Substitutions in a minibinder against a winged helix DNA-binding domain protein

The target is a winged helix DNA-binding domain protein.

Target sequence: MESILPGLMLDRETKASERPGDHKDELRLWLRLLTCSTLIETEIRNRLREEFKTTLPRFDLMAQLDKSSTGMTVGEVSQRLMVSNGNVTAVVAGLLADGLVDKRAATQDRRVQVLTLTAQGRKAFKAMAERHEGWIAELFAGLDQPERAQLFRLLGQTKTSLHRAIAARAQDASKPDDAGKGDAS

Starting binder sequence: SAEEALREIREVVRAAKRKKKAIIADAKKKYKEGKLTKSEYLHLVDEANDRYQEVKKQARVAMLIFIVEN

Modelled complex:
Amino acid sequence: MESILPGLMLDRETKASERPGDHKDELRLWLRLLTCSTLIETEIRNRLREEFKTTLPRFDLMAQLDKSSTGMTVGEVSQRLMVSNGNVTAVVAGLLADGLVDKRAATQDRRVQVLTLTAQGRKAFKAMAERHEGWIAELFAGLDQPERAQLFRLLGQTKTSLHRAIAARAQDASKPDDAGKGDAS
Amino acid sequence: SAEEALREIREVVRAAKRKKKAIIADAKKKYKEGKLTKSEYLHLVDEANDRYQEVKKQARVAMLIFIVEN
Repeated sequence: MESILPGLMLDRETKASERPGDHKDELRLWLRLLTCSTLIETEIRNRLREEFKTTLPRFDLMAQLDKSSTGMTVGEVSQRLMVSNGNVTAVVAGLLADGLVDKRAATQDRRVQVLTLTAQGRKAFKAMAERHEGWIAELFAGLDQPERAQLFRLLGQTKTSLHRAIAARAQDASKPDDAGKGDAS
Repeated sequence: SAEEALREIREVVRAAKRKKKAIIADAKKKYKEGKLTKSEYLHLVDEANDRYQEVKKQARVAMLIFIVEN
């Protein structure tokens, strides 16, 4: 049974964006981005369950391993999945039990474990990735090609702007003196 | 009302957590009884955890939007 949360989330975000006269335009932009990202993620989870009987964290880990020719350490996997999912131990164990992932000692340090996709895992991931690409295309079909290109460009500009703002704040926080002195170096 | 909406969101999360725990406990019992393979057991665990994480994410977003509006 579908949760009412996606509908509630969409309705509330729309109403917030329609309130003229307040000074929260950047906050609304952030909430719109967050809402869109969450709706897409929810749909991808549903499709992965329906078509592949799998989960988003399993798919995400396999995607990361597919891009790595040397694999990822268990520590790298734990750190990455904790940012996006809180139960990394079960995900790794499930993929190992299914024969989709191998674990072996790192060449440089036998105590470090490295995860790689098996041949079976790579084949399974390629099937899922192909379908995933199609699902994303369907989700964005309401925008025409120029609109998608403009959105992609603006999101790229946003990414660059965010990196700069974060770096600037880190630089200011490391200065011992008052920022009002105008120190450029 | 605003308080009712926030209460409903929190209750959805609590109910989802209880459902997750119940599913995992039942799967563990069946696995110990030999009724599930290790792979089947871990699939049930992973699916239960993933569904709960989805509900938590949706609830966080809904609550943040609601707070901004009120």

All structures and binding outcomes here are computational predictions, and none has been measured in an experiment.

1. p.Phe66Val leaves predicted affinity about the same, so the starting sequence remains the working design. Phe66, on the binder's second helix, only grazes target Arg12, whereas valine rests against it. The backbone of binder Val68 also gains a hydrogen bond to target Lys24, but these additions bring no clear computed advantage.

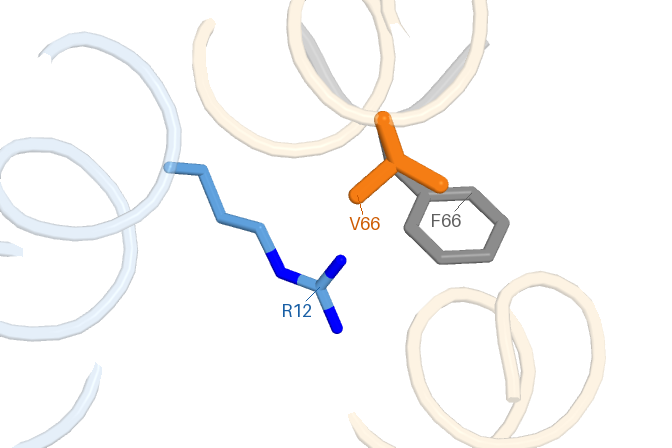
p.Phe66Val beside target Arg12, with the old side chain in gray, the new one in orange and the target in blue. Dashes in these pictures mark polar contacts in a single prediction; the description keeps to bonds found in a majority of the models.

2. p.Glu54Lys/p.Gln58Asn is strongly disfavored by the calculation and is dropped. In the working design, Glu54 lies against target Arg45 and forms a salt bridge with Arg49, while binder Gln58 touches target Pro6 and hydrogen-bonds to Thr42. The variant cannot be placed reliably on the target. Repulsion between the new lysine and the arginines is a plausible cause, though the shorter side chain at 58 may contribute.

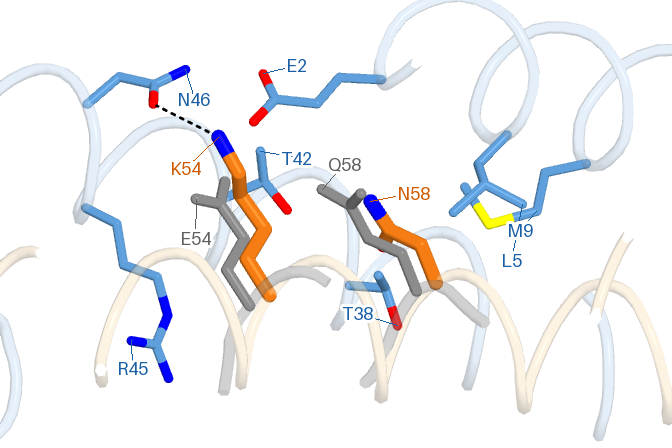
p.Glu54Lys/p.Gln58Asn with target residues including Met9, Thr42 and Arg45.

3. p.Glu54Gln is computed to be neutral and is not kept. Glutamine gives up the salt bridge to target Arg49 but lies against Thr42 and Arg45, hydrogen-bonding to both. Elsewhere, binder Glu69 gains a salt bridge to target Arg19. A negative charge at 54 therefore seems dispensable when other polar contacts replace it.

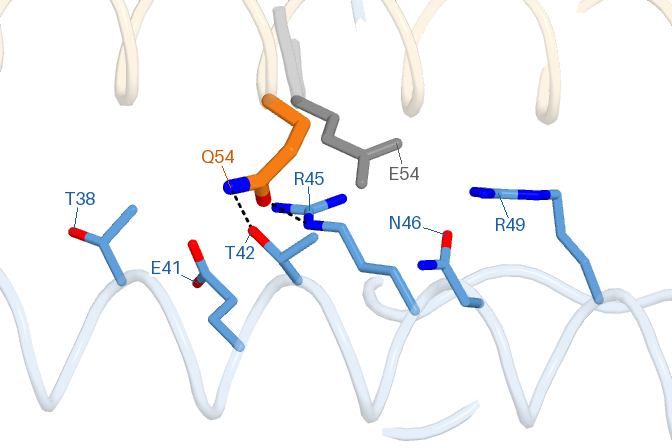
p.Glu54Gln among target Thr42, Arg45 and Arg49.

4. With p.Glu69Leu, predicted affinity is essentially unchanged, and the working design stands. Glu69, near the binder's C terminus, contacts target Arg12 and Ala16 and makes a backbone hydrogen bond to Arg19. Leucine instead meets the nonpolar target residues Ala16 and Leu31, and binder His43 gains a hydrogen bond to the backbone of target Lys53. The exchange appears to be an even one.

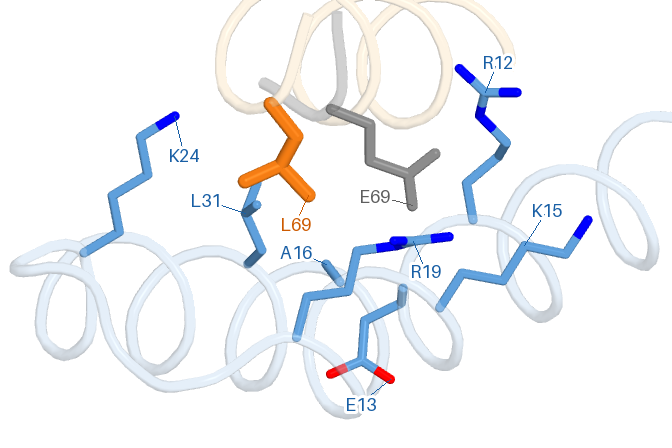
p.Glu69Leu near target Arg12, Ala16, Arg19 and Leu31.

5. p.Phe66Met is neither favored nor disfavored by the calculation and is set aside. Like valine, methionine sits more firmly against target Arg12 than phenylalanine does, and the backbone of binder Val68 again bonds to target Lys24. Aromatic, branched and flexible side chains fare alike, suggesting that position 66 contributes little.

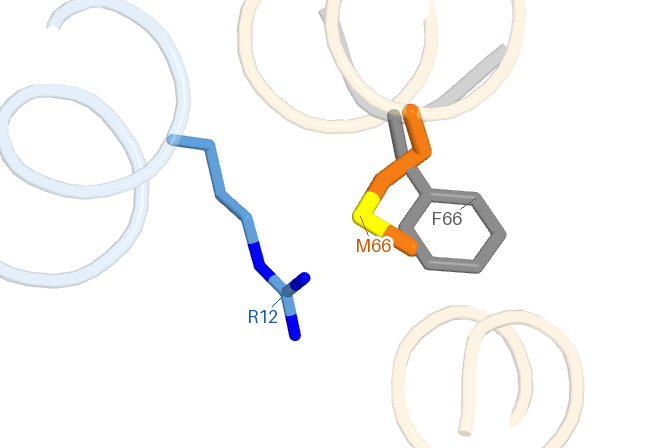
p.Phe66Met next to target Arg12.

6. p.Ile65Thr/p.Glu69Leu is about as good a predicted binder as the working design and does not replace it. Binder Ile65 contacts target Arg12 and Glu13, of which the smaller threonine keeps only Arg12. Binder Leu69 again lies against target Ala16 and Leu31, and the hydrogen bond from the Val68 backbone to target Lys24 appears. This end of the helix seems to tolerate several arrangements.

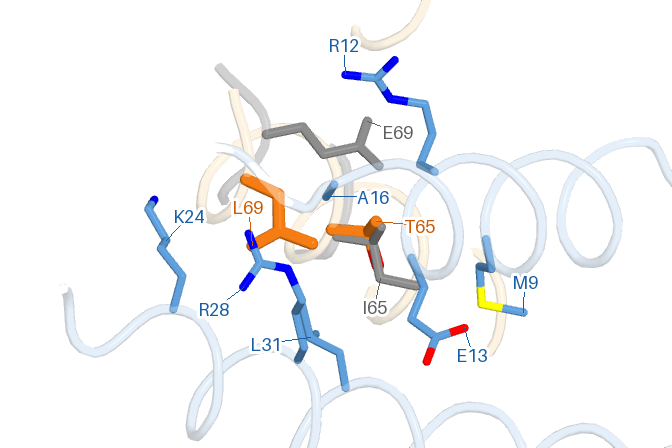
p.Ile65Thr/p.Glu69Leu with target Arg12, Glu13, Ala16 and Leu31.

7. p.Asp46Leu is a far poorer predicted binder and is rejected. Asp46, on the binder's second helix, forms a salt bridge with target Arg58 and also touches Ala90 and Val91. With leucine, no dependable binding mode emerges. A hydrocarbon side chain might suit those nonpolar neighbors, but it cannot pair with the arginine, which probably matters more.

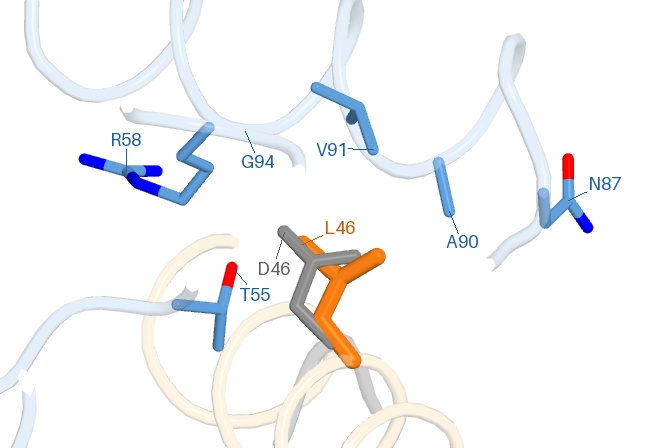
p.Asp46Leu amid target Arg58, Ala90 and Val91.

8. p.Arg51Gln/p.Lys57Ile makes little difference to predicted affinity, and neither substitution is retained. Glutamine removes a positive charge close to target Arg49 and makes only glancing contact with it. Isoleucine forfeits the lysine's salt bridge to target Glu41 and merely brushes that residue and Thr38. Binder Glu54 also loses its bridge to target Arg49. Relief of repulsion may offset these losses, or each effect may simply be small.

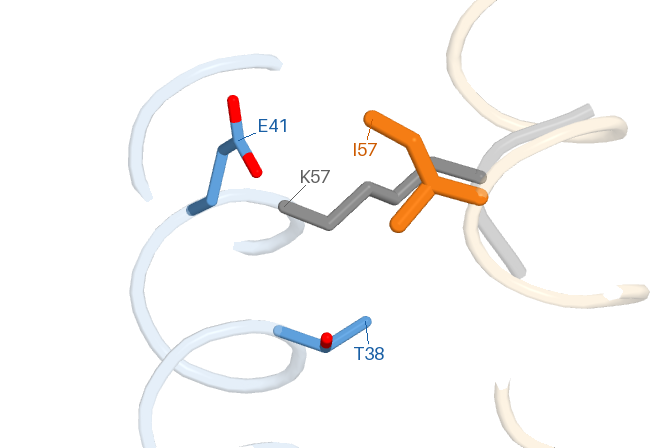
p.Lys57Ile opposite target Thr38 and Glu41.

9. Predicted affinity is much lower with p.Leu42Val, so leucine stays. Binder Leu42 covers target Ala93 and Gly94, where minimal side chains leave the helix surface open. The variant has no trustworthy modelled position on the target. Valine may be too short to reach this patch, and its β-branched shape is also less suited to a helix.

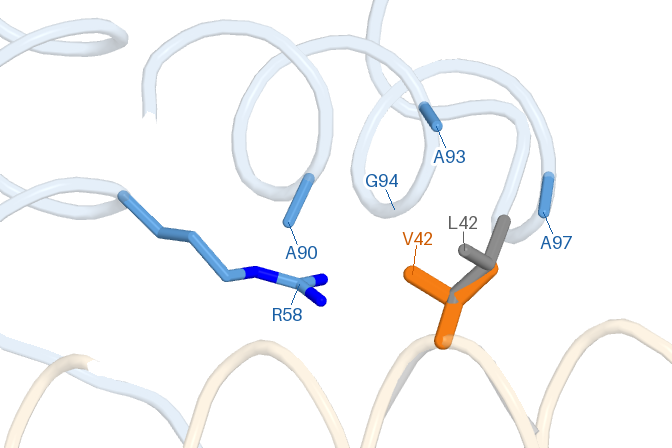
p.Leu42Val facing target Ala90, Ala93 and Gly94.

10. p.Asp46Gln is computed to be highly unfavorable and is discarded. Glutamine is polar and can form hydrogen bonds, but it is longer than aspartate and lacks the charge for a salt bridge to target Arg58. As with leucine, the complex cannot be modelled with confidence. Polarity alone is apparently not enough here.

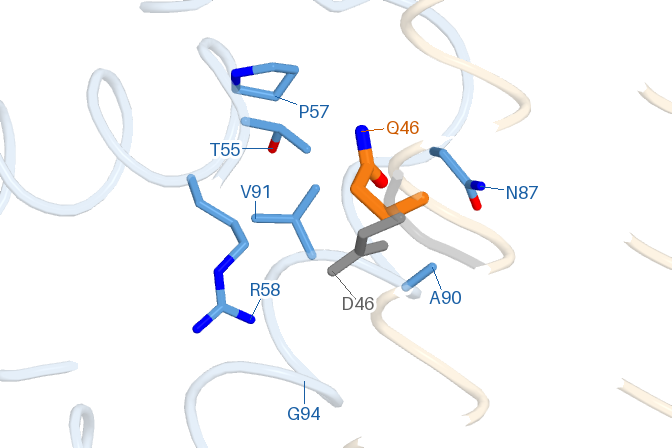
p.Asp46Gln with target Arg58, Ala90 and Val91.

11. p.Ile65Thr alone is a better predicted binder and becomes the working design. Where isoleucine leans on target Arg12 and Glu13, threonine in this model only skims target Leu31. The contacts do not explain the gain. The same substitution brings no benefit alongside p.Glu69Leu in variant 6, so its effect seems to depend on the residue one helical turn away.

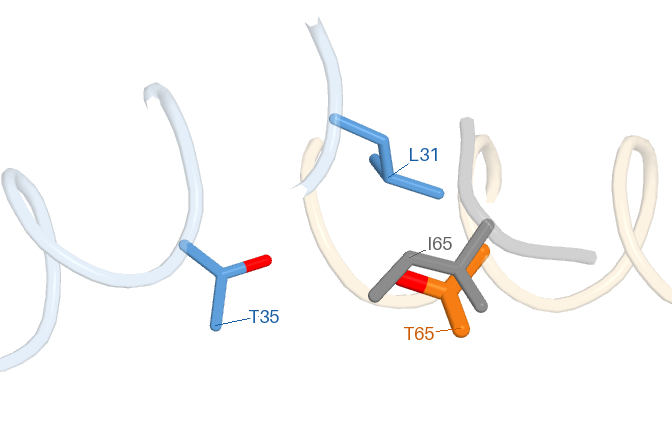
p.Ile65Thr near target Leu31 and Thr35, with the old binder laid onto the new pose.

12. The calculation heavily disfavors p.Asn49Leu/p.Asp50Asn, which is not carried forward. Binder Asn49 touches target Asn87, while binder Asp50 nestles against target Thr55 and Pro57 and forms a salt bridge with Arg45. No reliable arrangement of the chains is found for the variant. Neutralizing an aspartate beside an arginine is a likely cost, but it cannot be separated from placing leucine next to a polar residue.

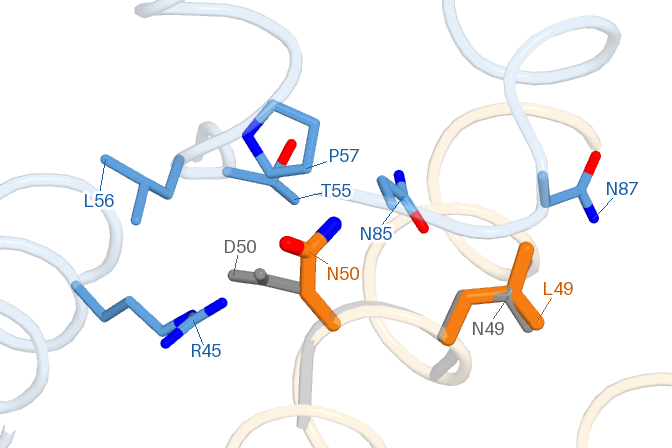
p.Asn49Leu/p.Asp50Asn laid onto the earlier design's pose, with target Arg45, Thr55, Pro57 and Asn87.

13. p.Leu42Tyr gives higher predicted affinity and joins p.Ile65Thr in the working design. Tyrosine keeps the contacts with target Ala93 and Gly94 and extends to Ala90. Binder Lys38 now meets target Ala97, and binder Asp50 gains a salt bridge to target Arg49. Together with the valine result, this suggests that the patch rewards reach and breadth, which a flat ring can supply over small residues.

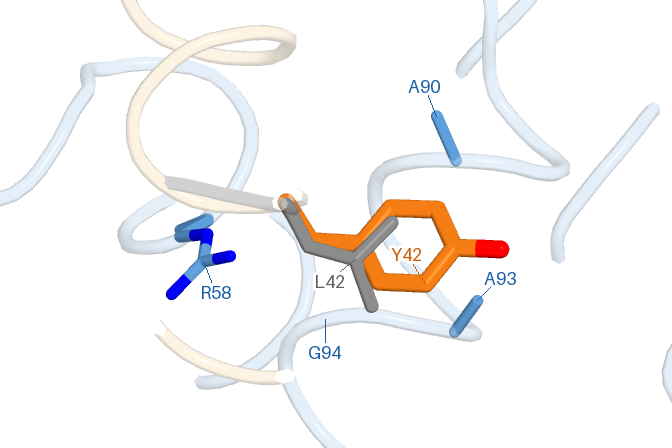
p.Leu42Tyr with target Ala90, Ala93 and Gly94, the old binder laid onto the new pose.

14. p.Lys19Leu has no appreciable computed effect and is left out. Position 19 lies on the binder's first helix, and neither side chain holds a consistent contact with the target in this comparison. Binder Gln58 loses touch with target Leu5, at no evident cost.

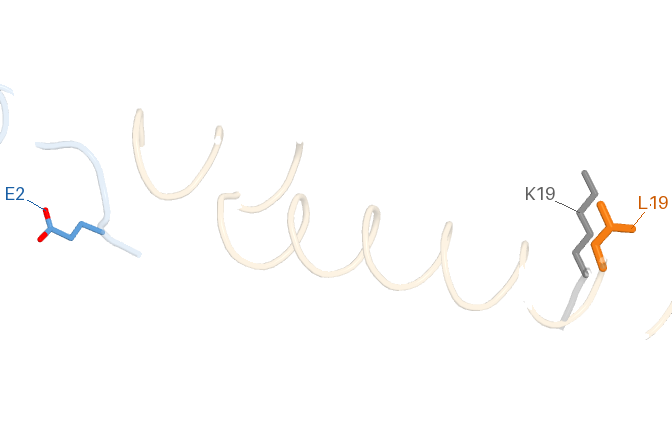
p.Lys19Leu and target Glu2.

15. p.Gln53Glu/p.Gln58Ile is favored by the calculation, and both substitutions enter the working design. Binder Gln53 grazes target Arg45, and glutamate lightly touches both Arg45 and Asn87. At 58, a contact with target Leu5 and a hydrogen bond to Thr42 give way to nonpolar packing against Met9. Binder Leu64 also gains contact with target Trp30. The benefit could come from that packing, from added negative charge near Arg45, or from both, since neither substitution is tested alone.

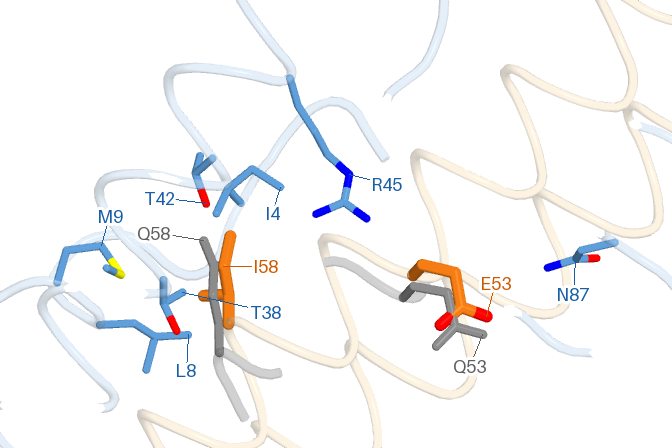
p.Gln53Glu/p.Gln58Ile with target Met9, Thr42, Arg45 and Asn87.

16. p.Asp46Tyr lowers predicted affinity sharply, and the working design keeps aspartate. Tyrosine spreads across target Thr55, Arg58, Ala90 and Val91, and binder Val45 gains contact with target Ala90. However, the salt bridge to Arg58 becomes a hydrogen bond, and binder His43 loses its packing against target Arg58 and its hydrogen bonds to Arg58 and Asp98. The broader contact apparently cannot make up for disrupting this polar network.

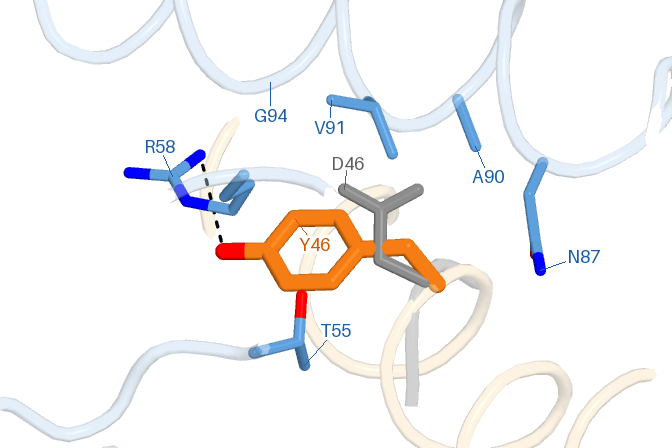
p.Asp46Tyr among target Thr55, Arg58, Ala90 and Val91.

17. p.Val68Trp is a poorer predicted binder and is not adopted. Val68, near the end of the binder's second helix, fits against target Leu27 and Leu31, whereas tryptophan retains only Leu27. Both side chains are hydrophobic, so the likely problem is shape, with the large ring unable to settle against both leucines.

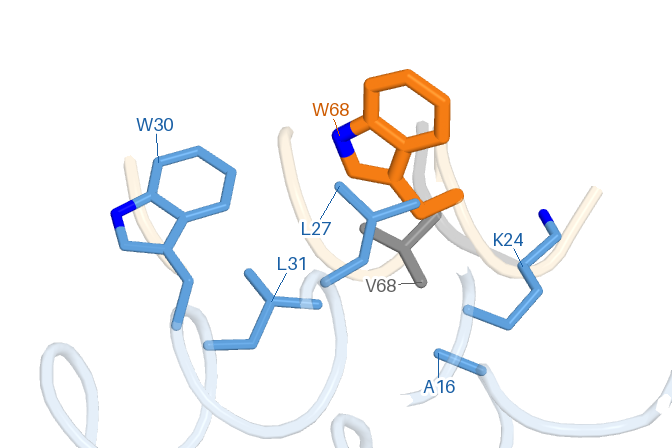
p.Val68Trp near target Leu27, Trp30 and Leu31.

The best design overall is variant 15, which carries p.Leu42Tyr/p.Gln53Glu/p.Gln58Ile/p.Ile65Thr. It is a far better predicted binder than the starting sequence, and its interface is modelled with confidence.

Final binder sequence: SAEEALREIREVVRAAKRKKKAIIADAKKKYKEGKLTKSEYYHLVDEANDRYEEVKKIARVAMLTFIVEN

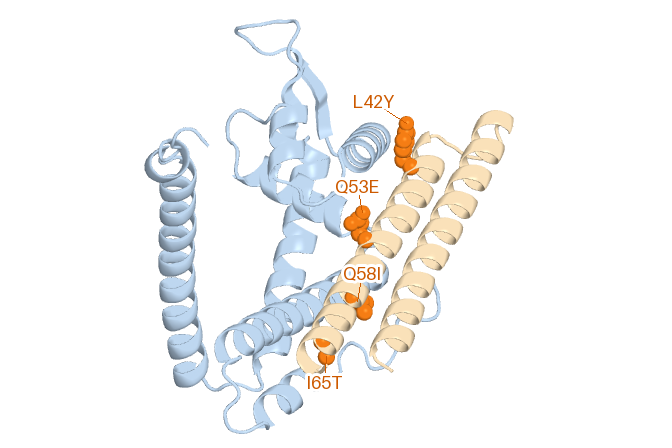
The whole final complex, with the target in pale blue, the binder in pale orange and the side chains that differ from the start as orange spheres.

The predictions favor a long binder helix that presents acidic side chains to the target's arginines. The clearest preference is for binder Asp46, paired with target Arg58: leucine, glutamine and tyrosine are all strongly disfavored there. Nearby, binder His43 hydrogen-bonds to target Arg58 and Asp98, and binder Ser39 to Asp98, although neither position is varied. Binder Asn49 and Asp50, facing target Asn87 and the Arg45 and Arg49 pair respectively, are best preserved, on the evidence of a joint substitution. Position 54 accepts glutamate or glutamine, while lysine, tested only with p.Gln58Asn, is a risk.

Around these charged contacts, the calculation favors side chains sized to the surface they meet. Binder position 42 does best with a broad tyrosine over target Ala90, Ala93 and Gly94, and poorly with a short valine. Binder Ile58 against target Met9 is favored in combination with Glu53. Toward the C terminus, binder Val61, Leu64 and Val68 cover target Leu27, Trp30, Leu31 and Leu34, and threonine is preferred at 65 when Glu69 is kept. Binder positions 19 and 66 tolerate the substitutions tried. The predictions argue chiefly against removing the charge at 46, shortening the side chain at 42 and placing a bulky ring at 68.